A glycine lies in one of the strands at this binding site, and having no side chain, it leaves its backbone open to a partner. Nearby runs a helix that mixes leucines and alanines with lysines and, further along, acidic residues. The target is a DUF1902 domain-containing protein from Rhizobiaceae, and the binder is an antibody Fv.

Target sequence: MKTVSIIVRALWDEDAGVWVASSHDIDGLALGAETVELLEKKALAAITDLIELNGVDSDLPEIPIHFMAEHLAKIPNPAF

Starting design: VH: QVQLVQSGAEVKKPGASVKVSCKAFGYTFTSYYIHWVRQAPGQGLEWVGWILSLLDDTNYAQKFQGRVTMTRDTSISTAYMELSRLRSDDTAVYYCARFLYAAIRGGRTHYWGQGTMVTVSS VL: DIQMTQSPSSVSASVGDRVTIACRASQSIWIELNWYQQRPGKAPQLLIYAASNLQSGVPSRFSGSGSGTDFTLTINSLQPEDFATYYCQQDLSDSDTFGGGTKLEIK

This is the structural model for those sequences.
Amino acid sequence: MKTVSIIVRALWDEDAGVWVASSHDIDGLALGAETVELLEKKALAAITDLIELNGVDSDLPEIPIHFMAEHLAKIPNPAF
Amino acid sequence: QVQLVQSGAEVKKPGASVKVSCKAFGYTFTSYYIHWVRQAPGQGLEWVGWILSLLDDTNYAQKFQGRVTMTRDTSISTAYMELSRLRSDDTAVYYCARFLYAAIRGGRTHYWGQGTMVTVSS
Amino acid sequence: DIQMTQSPSSVSASVGDRVTIACRASQSIWIELNWYQQRPGKAPQLLIYAASNLQSGVPSRFSGSGSGTDFTLTINSLQPEDFATYYCQQDLSDSDTFGGGTKLEIK
């Protein structure tokens, strides 16, 4: 199956106070960073390294990366 | 066989500038995430900054802001660190290192240059 | 900046001993902690990455543990080649920082 794009999910780990990146589309990606901006930079560099090491099934001259950051937040209900 | 080879030792006077080069050999990875780390005689390691060629980005330790410039020439696989307005406490061995942030089962690889001694004396 | 505090600053030990070196971060760095060995006159070499993972080619007598703020490097059954200086380093933030180092000396 040819790789169309790579999805990177960035989740805030509340207990550790860090952003953690992972992906189902590229094996071996597991990174932490203080900010989501740094995490993206580290993730893009790491994906490049993993592809050079392990290859990728893609004919694209540039591989699209979907970097998706998620943070669950809560507010007190003002109508309660 | 990845190897980082740095330029030779430098002797400078206070107020001058120095530019250290770091050339990569045998490296097939396209990661241009190069760190510069210095070590004064008998002292510990001190991070100076990094350059990430993939995104045309740099970041410097606050102590070096305004005095350090990191550049690269990807066509010859070479990174540079220039430090200006040198003082005697800038005397140190300056290392380049390629930090790979990939979480690879079986190892994350870091490569270090041999170091460049910069001596600042009047 | 995240401050990294190593202890002890030096330790004297004999071949065959077990040595433990501590590293503390001023704030949580999760597991983004690396350990380096530096022999005199040589560039540092990576031993442990992400707190507990042995770099390829590093002997199994080295181990790392910890997360959050408190980390430990352990060397079981010291060998003559292990007498060196050891540094921890965080790479969670933009500004990578090193601990002050621990010099391991022969007794």
């Amino acid at each position: 199956m040819k790789t169309v794009s790579i999805i990177v999910r960035a989740l805030w780990d509340e207990d550790a106070g860090v952003w953690v990146a992972s992906s189902h589309d590229i094996d071996g990606l597991a990174l932490g960073a203080e900010t989501v901006e740094l995490l993206e930079k580290k993730a893009l560099a790491a994906i490049t390294d993993l592809i050079e090491l392990n290859g990728v099934d893609s004919d694209l001259p540039e591989i699209p990366i979907h970097f998706m950051a998620e943070h669950l937040a809560k507010i007190p209900n003002p109508a309660f | 066989q990845v190897q980082l080879v740095q330029s030779g030792a430098e002797v400078k006077k206070p107020g001058a500038s120095v530019k250290v080069s770091c050339k990569a050999f045998g490296y097939t990875f396209t990661s241009y995430y190069i760190h510069w780390v210095r070590q004064a005689p008998g002292q510990g390691l001190e991070w100076v900054g990094w350059i990430l060629s993939l995104l045309d980005d740099t970041n410097y330790a606050q102590k070096f802001q305004g005095r350090v410039t990191m550049t690269r020439d990807t066509s010859i696989s070479t990174a540079y660190m220039e430090l200006s307005r040198l003082r005697s406490d800038d005397t140190a061995v300056y290392y380049c290192a390629r930090f790979l942030y990939a979480a690879i089962r079986g190892g994350r690889t870091h490569y270090w240059g041999q170091g460049t001694m910069v001596t600042v004396s009047s | 900046d995240i401050q990294m505090t190593q202890s002890p600053s030096s330790v004297s030990a004999s071949v065959g001993d077990r040595v433990t070196i501590a590293c503390r971060a001023s704030q949580s760095i999760w597991i983004e902690l690396n350990w380096y060995q530096q022999r005199p006159g040589k560039a540092p070499q990576l031993l442990i990455y992400a707190a507990s993972n042995l770099q390829s080619g590093v002997p199994s007598r080295f181990s790392g543990s910890g997360s959050g703020t408190d980390f430990t490097l352990t060397i079981n059954s010291l060998q003559p080649e292990d007498f060196a200086t050891y540094y921890c380093q965080q790479d969670l933030s933009d500004s990578d920082t090193f601990g002050g180092g621990t010099k391991l000396e022969i007794k």

All structures and outcomes here are model predictions, not laboratory measurements. Residues are numbered sequentially along each chain, without an antibody numbering scheme. Each trial edits the best design so far, called the reference, beginning with the starting design.

## Trial 1: heavy L54→N

Heavy L54→N, in CDR-H2, leaves predicted affinity about the same, so the reference stays. The leucine rests against target L44 and A45 on the helix, while the polar asparagine finds no lasting partner. Backbone hydrogen bonds from heavy F29 and T30 to target E52 also go, apparently at little cost.

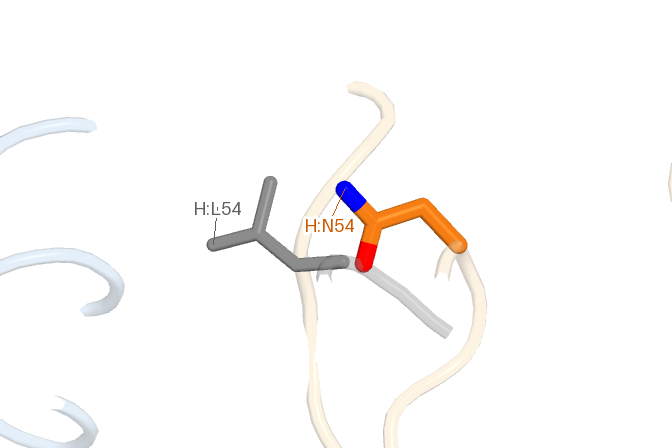
Heavy L54→N with the old binder laid onto the new pose, old side chain gray and new orange; target residues, otherwise blue, are too distant to draw. The close-ups each come from a single predicted structure, whose polar contacts are dashed; only those that persist from model to model count as bonds in the text.

## Trial 2: heavy I104→T

With heavy I104→T in CDR-H3, computed binding holds level and the edit is set aside. Isoleucine only grazes target G28, and threonine only grazes target L50. Neither seems buried enough for the difference in polarity to matter.

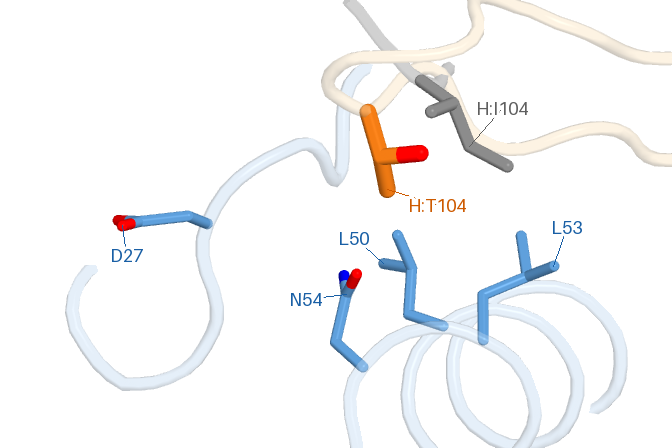
Heavy I104→T beside target D27, L50, L53 and N54.

## Trial 3: heavy L54→F

Heavy L54→F makes no real difference to the modelled interaction and is not kept. The ring merely brushes target L44, giving up the leucine's closer fit against the helix. Heavy L52 meanwhile settles against target K41, so contacts shift without a net gain.

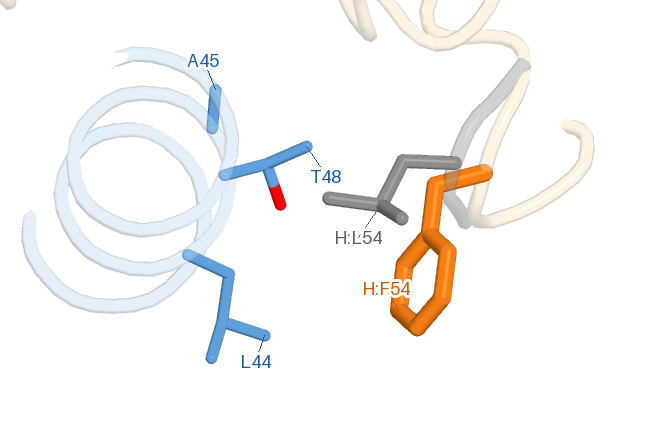
Heavy L54→F with target L44, A45 and T48.

## Trial 4: light W30→M

After light W30→M in CDR-L1, predicted affinity falls sharply, and tryptophan stays. Its broad indole ring covers target A16, V18, V20, L31 and G32, a nonpolar patch lying mostly on the strands. The methionine variant cannot be placed reliably, so its contacts are unknown. A thin, flexible chain probably cannot cover the same surface.

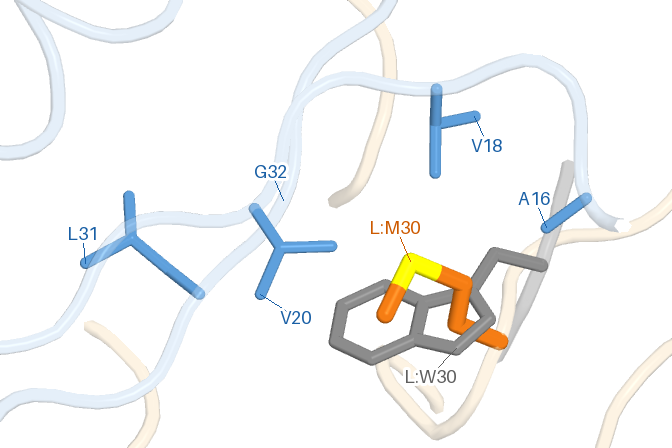
Light W30→M with target A16, V18, V20, L31 and G32.

## Trial 5: heavy T30→K

Heavy T30→K, in CDR-H1, leaves computed binding essentially unchanged, and the reference stands. Threonine touches target E52 and hydrogen-bonds to it through both side chain and backbone. Lysine could in principle pair with that glutamate, yet it makes no stable contact. The threonine's bonds therefore look dispensable.

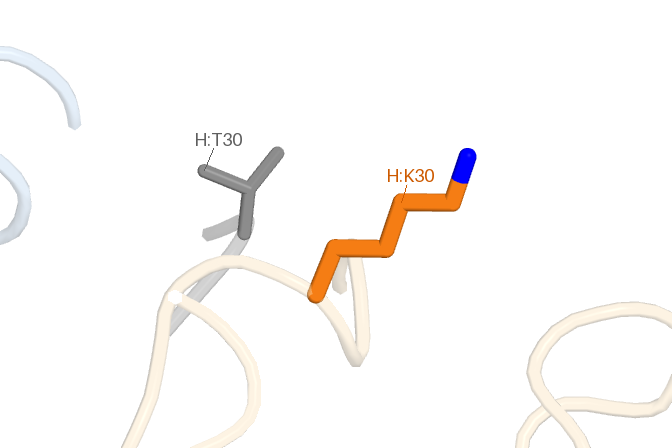
Heavy T30→K with the old binder laid onto the new pose and no target residue near enough to draw.

## Trial 6: heavy Y101→I

For heavy Y101→I in CDR-H3, predicted affinity is about equal to the reference's, so tyrosine remains. Both side chains lie against target K42, and isoleucine also reaches target L31. The position does not appear to need an aromatic ring or a hydroxyl.

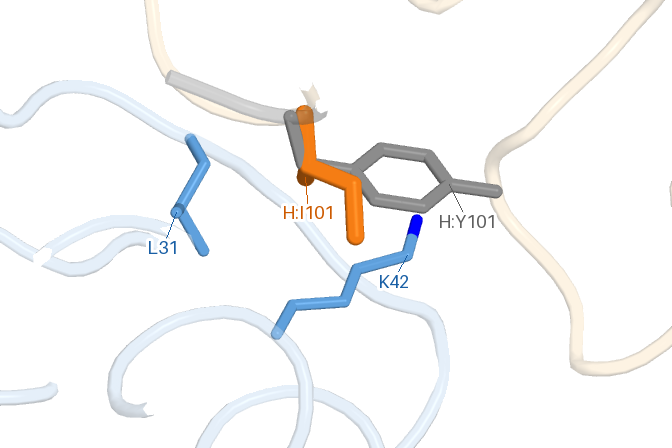
Heavy Y101→I next to target L31 and K42.

## Trial 7: light W30→F

Light W30→F weakens the modelled interaction and is dropped. No dependable pose emerges to compare with the tryptophan's spread across the strands. Phenylalanine is flat and aromatic too, but smaller, which suggests that the area of the ring matters.

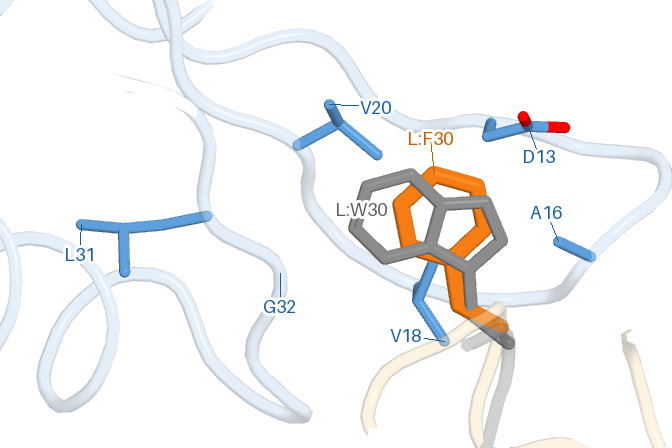
Light W30→F among target D13, A16, V18, V20, L31 and G32.

## Trial 8: heavy L55→F

With heavy L55→F in CDR-H2, predicted affinity hardly moves, and leucine is retained. Either residue leans on target K41 and L44. The larger side chain finds no new partner, so leucine may already supply all the nonpolar surface this spot can use.

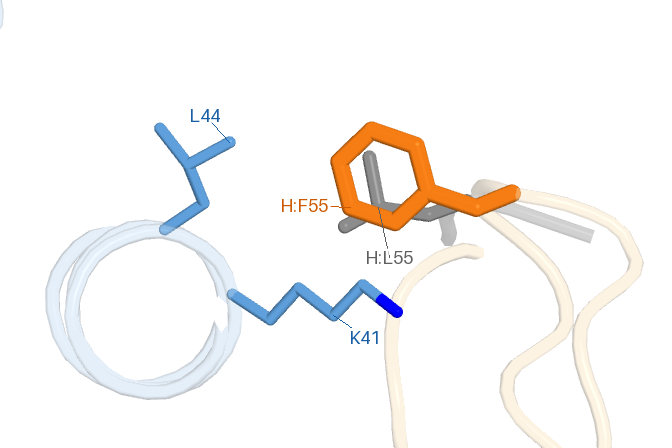
Heavy L55→F alongside target K41 and L44.

## Trial 9: heavy L54→M

Heavy L54→M keeps computed binding where it was, and the reference is unchanged. Methionine does not hold the leucine's contacts with target L44 and A45. Polar, aromatic and flexible replacements have now all been tolerated, so this position seems to contribute little.

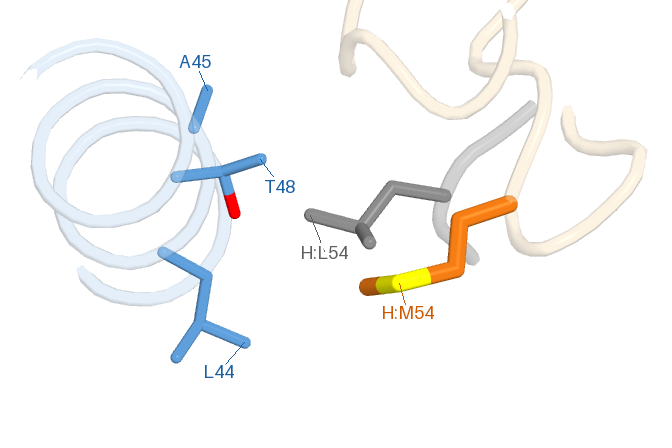
Heavy L54→M near target L44, A45 and T48.

## Trial 10: light W30→Y

With light W30→Y, predicted affinity is lower, so the edit is discarded. The pose is too uncertain to show what tyrosine touches. Like methionine and phenylalanine, it lacks the fused rings of tryptophan, and a hydroxyl is probably a poor substitute for them over target V18, V20 and L31.

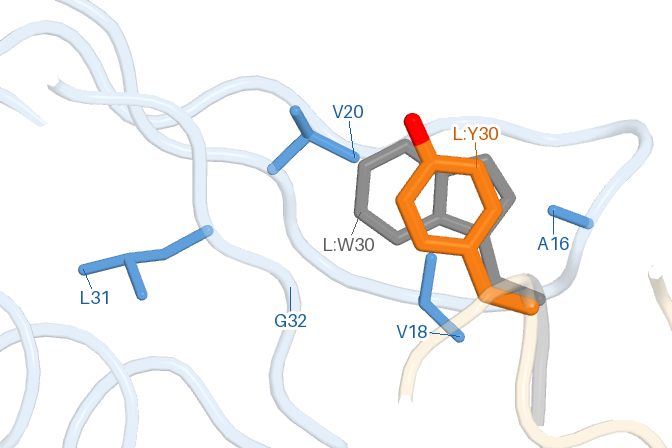
Light W30→Y with target A16, V18, V20, L31 and G32.

## Trial 11: heavy I104→V

Heavy I104→V leaves the modelled interaction about as strong as before and is not adopted. Valine skims target G28, as isoleucine does, and also target L50. Elsewhere heavy Y32 gains contact with target D49, while heavy F29 lets go of target E52 and L53. As with threonine, the position looks peripheral.

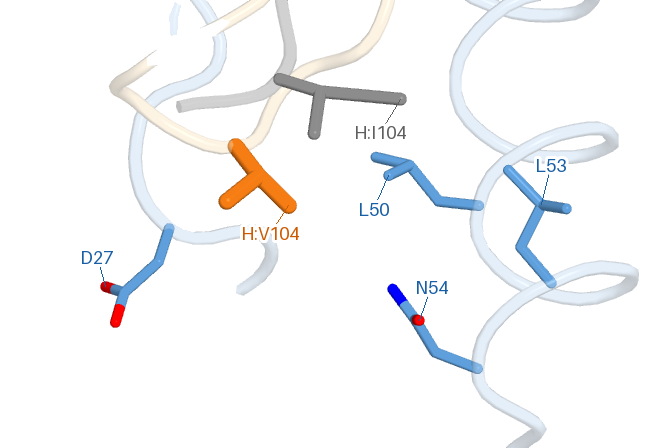
Heavy I104→V near target D27, L50, L53 and N54.

## Trial 12: light L92→D

Light L92→D, in CDR-L3, sends computed binding far down, and leucine stays. It nestles against target V18, G32, A33 and E34, and its backbone hydrogen-bonds to that of E34. Aspartate yields no trustworthy pose. Burying a charge here is likely to be costly, and repulsion from target E34 may add to the penalty.

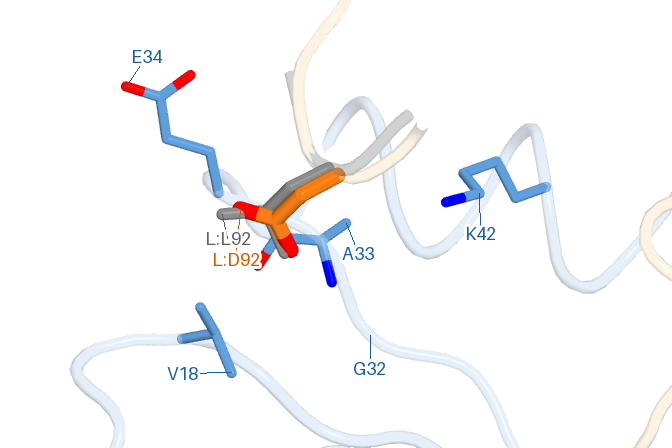
Light L92→D with target V18, G32, A33, E34 and K42.

## Trial 13: light L92→K

On making light L92→K, the modelled interaction gets weaker, and the reference is retained. Again the binder's placement is uncertain. Lysine might have complemented target E34, but with both charges losing to leucine, the simplest reading is that this spot prefers a nonpolar side chain.

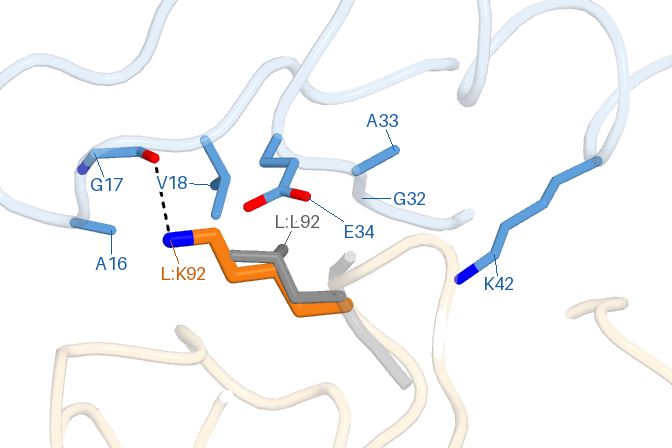
Light L92→K among target residues including V18, G32, A33, E34 and K42.

## Trial 14: heavy A102→G

With heavy A102→G in CDR-H3, predicted affinity rises, and this design becomes the reference. Alanine sits against target L50, whereas glycine only lightly touches target A30 and L31. Heavy T28 now hydrogen-bonds to target E52 as the heavy F29 and T30 backbones release it, and heavy Y32 meets target D49.

The contacts alone do not explain the gain, since several of these shifts also accompany neutral edits. Glycine allows backbone angles that alanine disfavors, which may let the loop settle more comfortably.

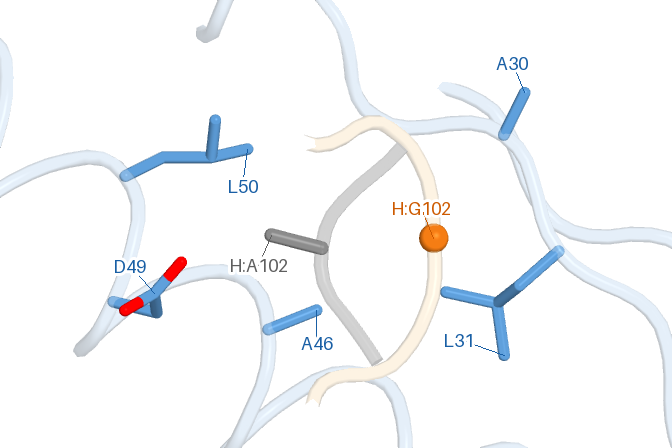
Heavy A102→G with target A30, L31, A46, D49 and L50.

## Trial 15: heavy Y33→F

Heavy Y33→F, in CDR-H1, strengthens the modelled interaction and joins heavy G102 in the reference. Both rings press against target K41, K42 and A45, so no new partner accounts for the result. Lysines have long hydrocarbon stems beneath their charged tips, and removing the hydroxyl may spare the cost of burying a polar group among them.

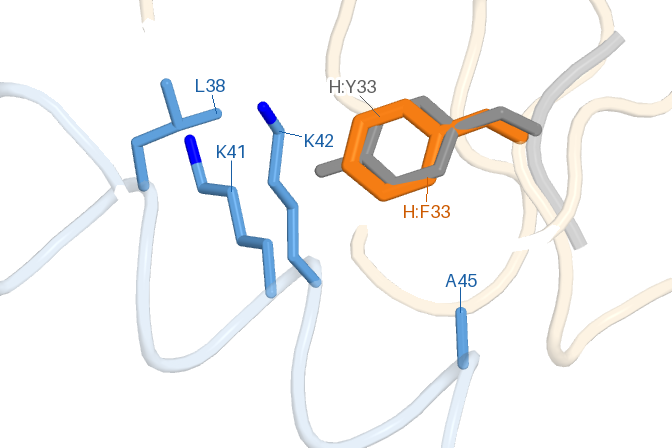
Heavy Y33→F beside target L38, K41, K42 and A45.

## Trial 16: heavy Y32→M

After heavy Y32→M in CDR-H1, computed binding goes down, so tyrosine is kept. In the current reference it lies along target A45, T48, D49 and E52, hydrogen-bonding to E52 and to the backbone of D49. Methionine keeps no steady hold on the helix.

Heavy R108 also loses its salt bridge to target D49 and its contact with target L53, and heavy L55 parts from target K41. The rigid ring and its hydrogen-bonding tip probably help seat the neighboring loops.

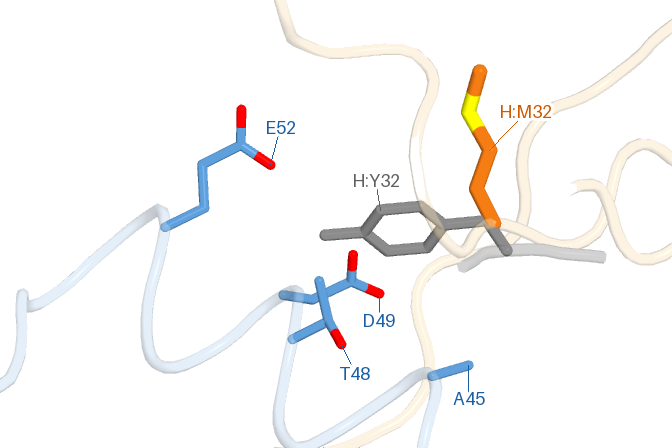
Heavy Y32→M with target A45, T48, D49 and E52.

## Trial 17: heavy L52→F

With heavy L52→F in CDR-H2, predicted affinity is higher, and the edit enters the reference. Leucine touches only target K41, while phenylalanine extends to target L44 as well. Heavy W50 and D57 close in on target K41, and heavy F33 reaches target L38. This tighter packing plausibly outweighs the loss of heavy T28's hydrogen bonds to target E52 and of heavy S31's packing against target T48.

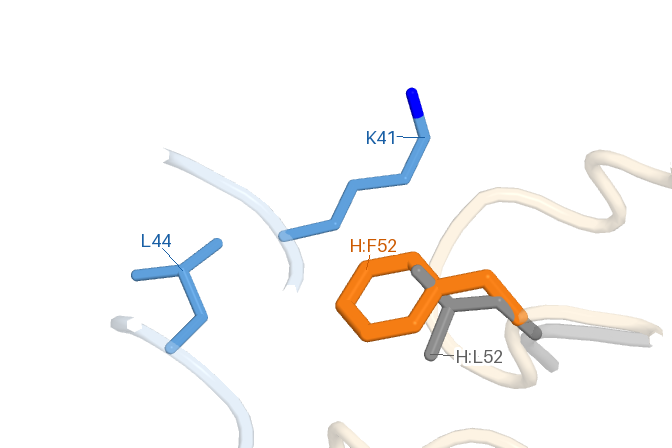
Heavy L52→F next to target K41 and L44.

## The resulting design

The best design carries heavy A102→G, Y33→F and L52→F, and its predicted affinity is far higher than that of the starting design. Its interface is modelled with confidence.

Final design: VH: QVQLVQSGAEVKKPGASVKVSCKAFGYTFTSYFIHWVRQAPGQGLEWVGWIFSLLDDTNYAQKFQGRVTMTRDTSISTAYMELSRLRSDDTAVYYCARFLYGAIRGGRTHYWGQGTMVTVSS VL: DIQMTQSPSSVSASVGDRVTIACRASQSIWIELNWYQQRPGKAPQLLIYAASNLQSGVPSRFSGSGSGTDFTLTINSLQPEDFATYYCQQDLSDSDTFGGGTKLEIK

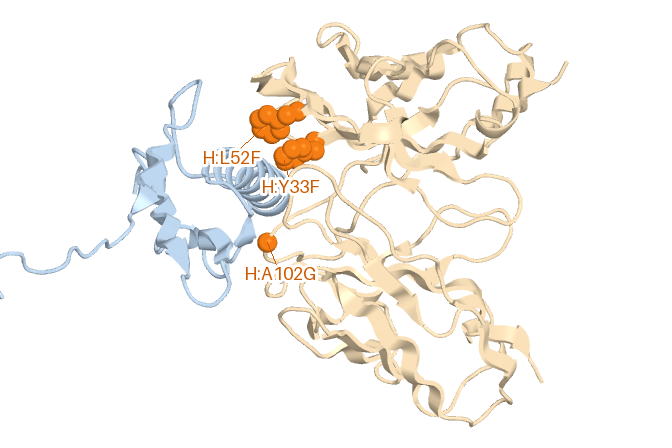
The whole final complex, with the target pale blue, the binder pale orange and the side chains that differ from the start as orange spheres.

## What this target wants

On the strands, the predictions favor broad nonpolar cover: tryptophan at light 30 over target V18, V20, L31 and G32, and leucine at light 92, with its backbone bonded to target E34.

On the helix, they favor phenylalanine at heavy 33 and 52, around target K41, K42, L44 and A45, along with glycine at heavy 102. Tyrosine at heavy 32 is preferred to methionine, although it is not among the final model's steady contacts. That model also matches the helix's charges, with heavy D57 facing target K41, light E32 and D91 facing target K42, and heavy R98 and R108 facing target D49 and E52. No trial tests those pairs directly.

The substitutions tried at heavy 30, 54, 55, 101 and 104 barely alter computed binding. The changes the predictions argue against are shrinking light W30, putting either charge at light 92, and giving up the tyrosine at heavy 32 for a flexible methionine.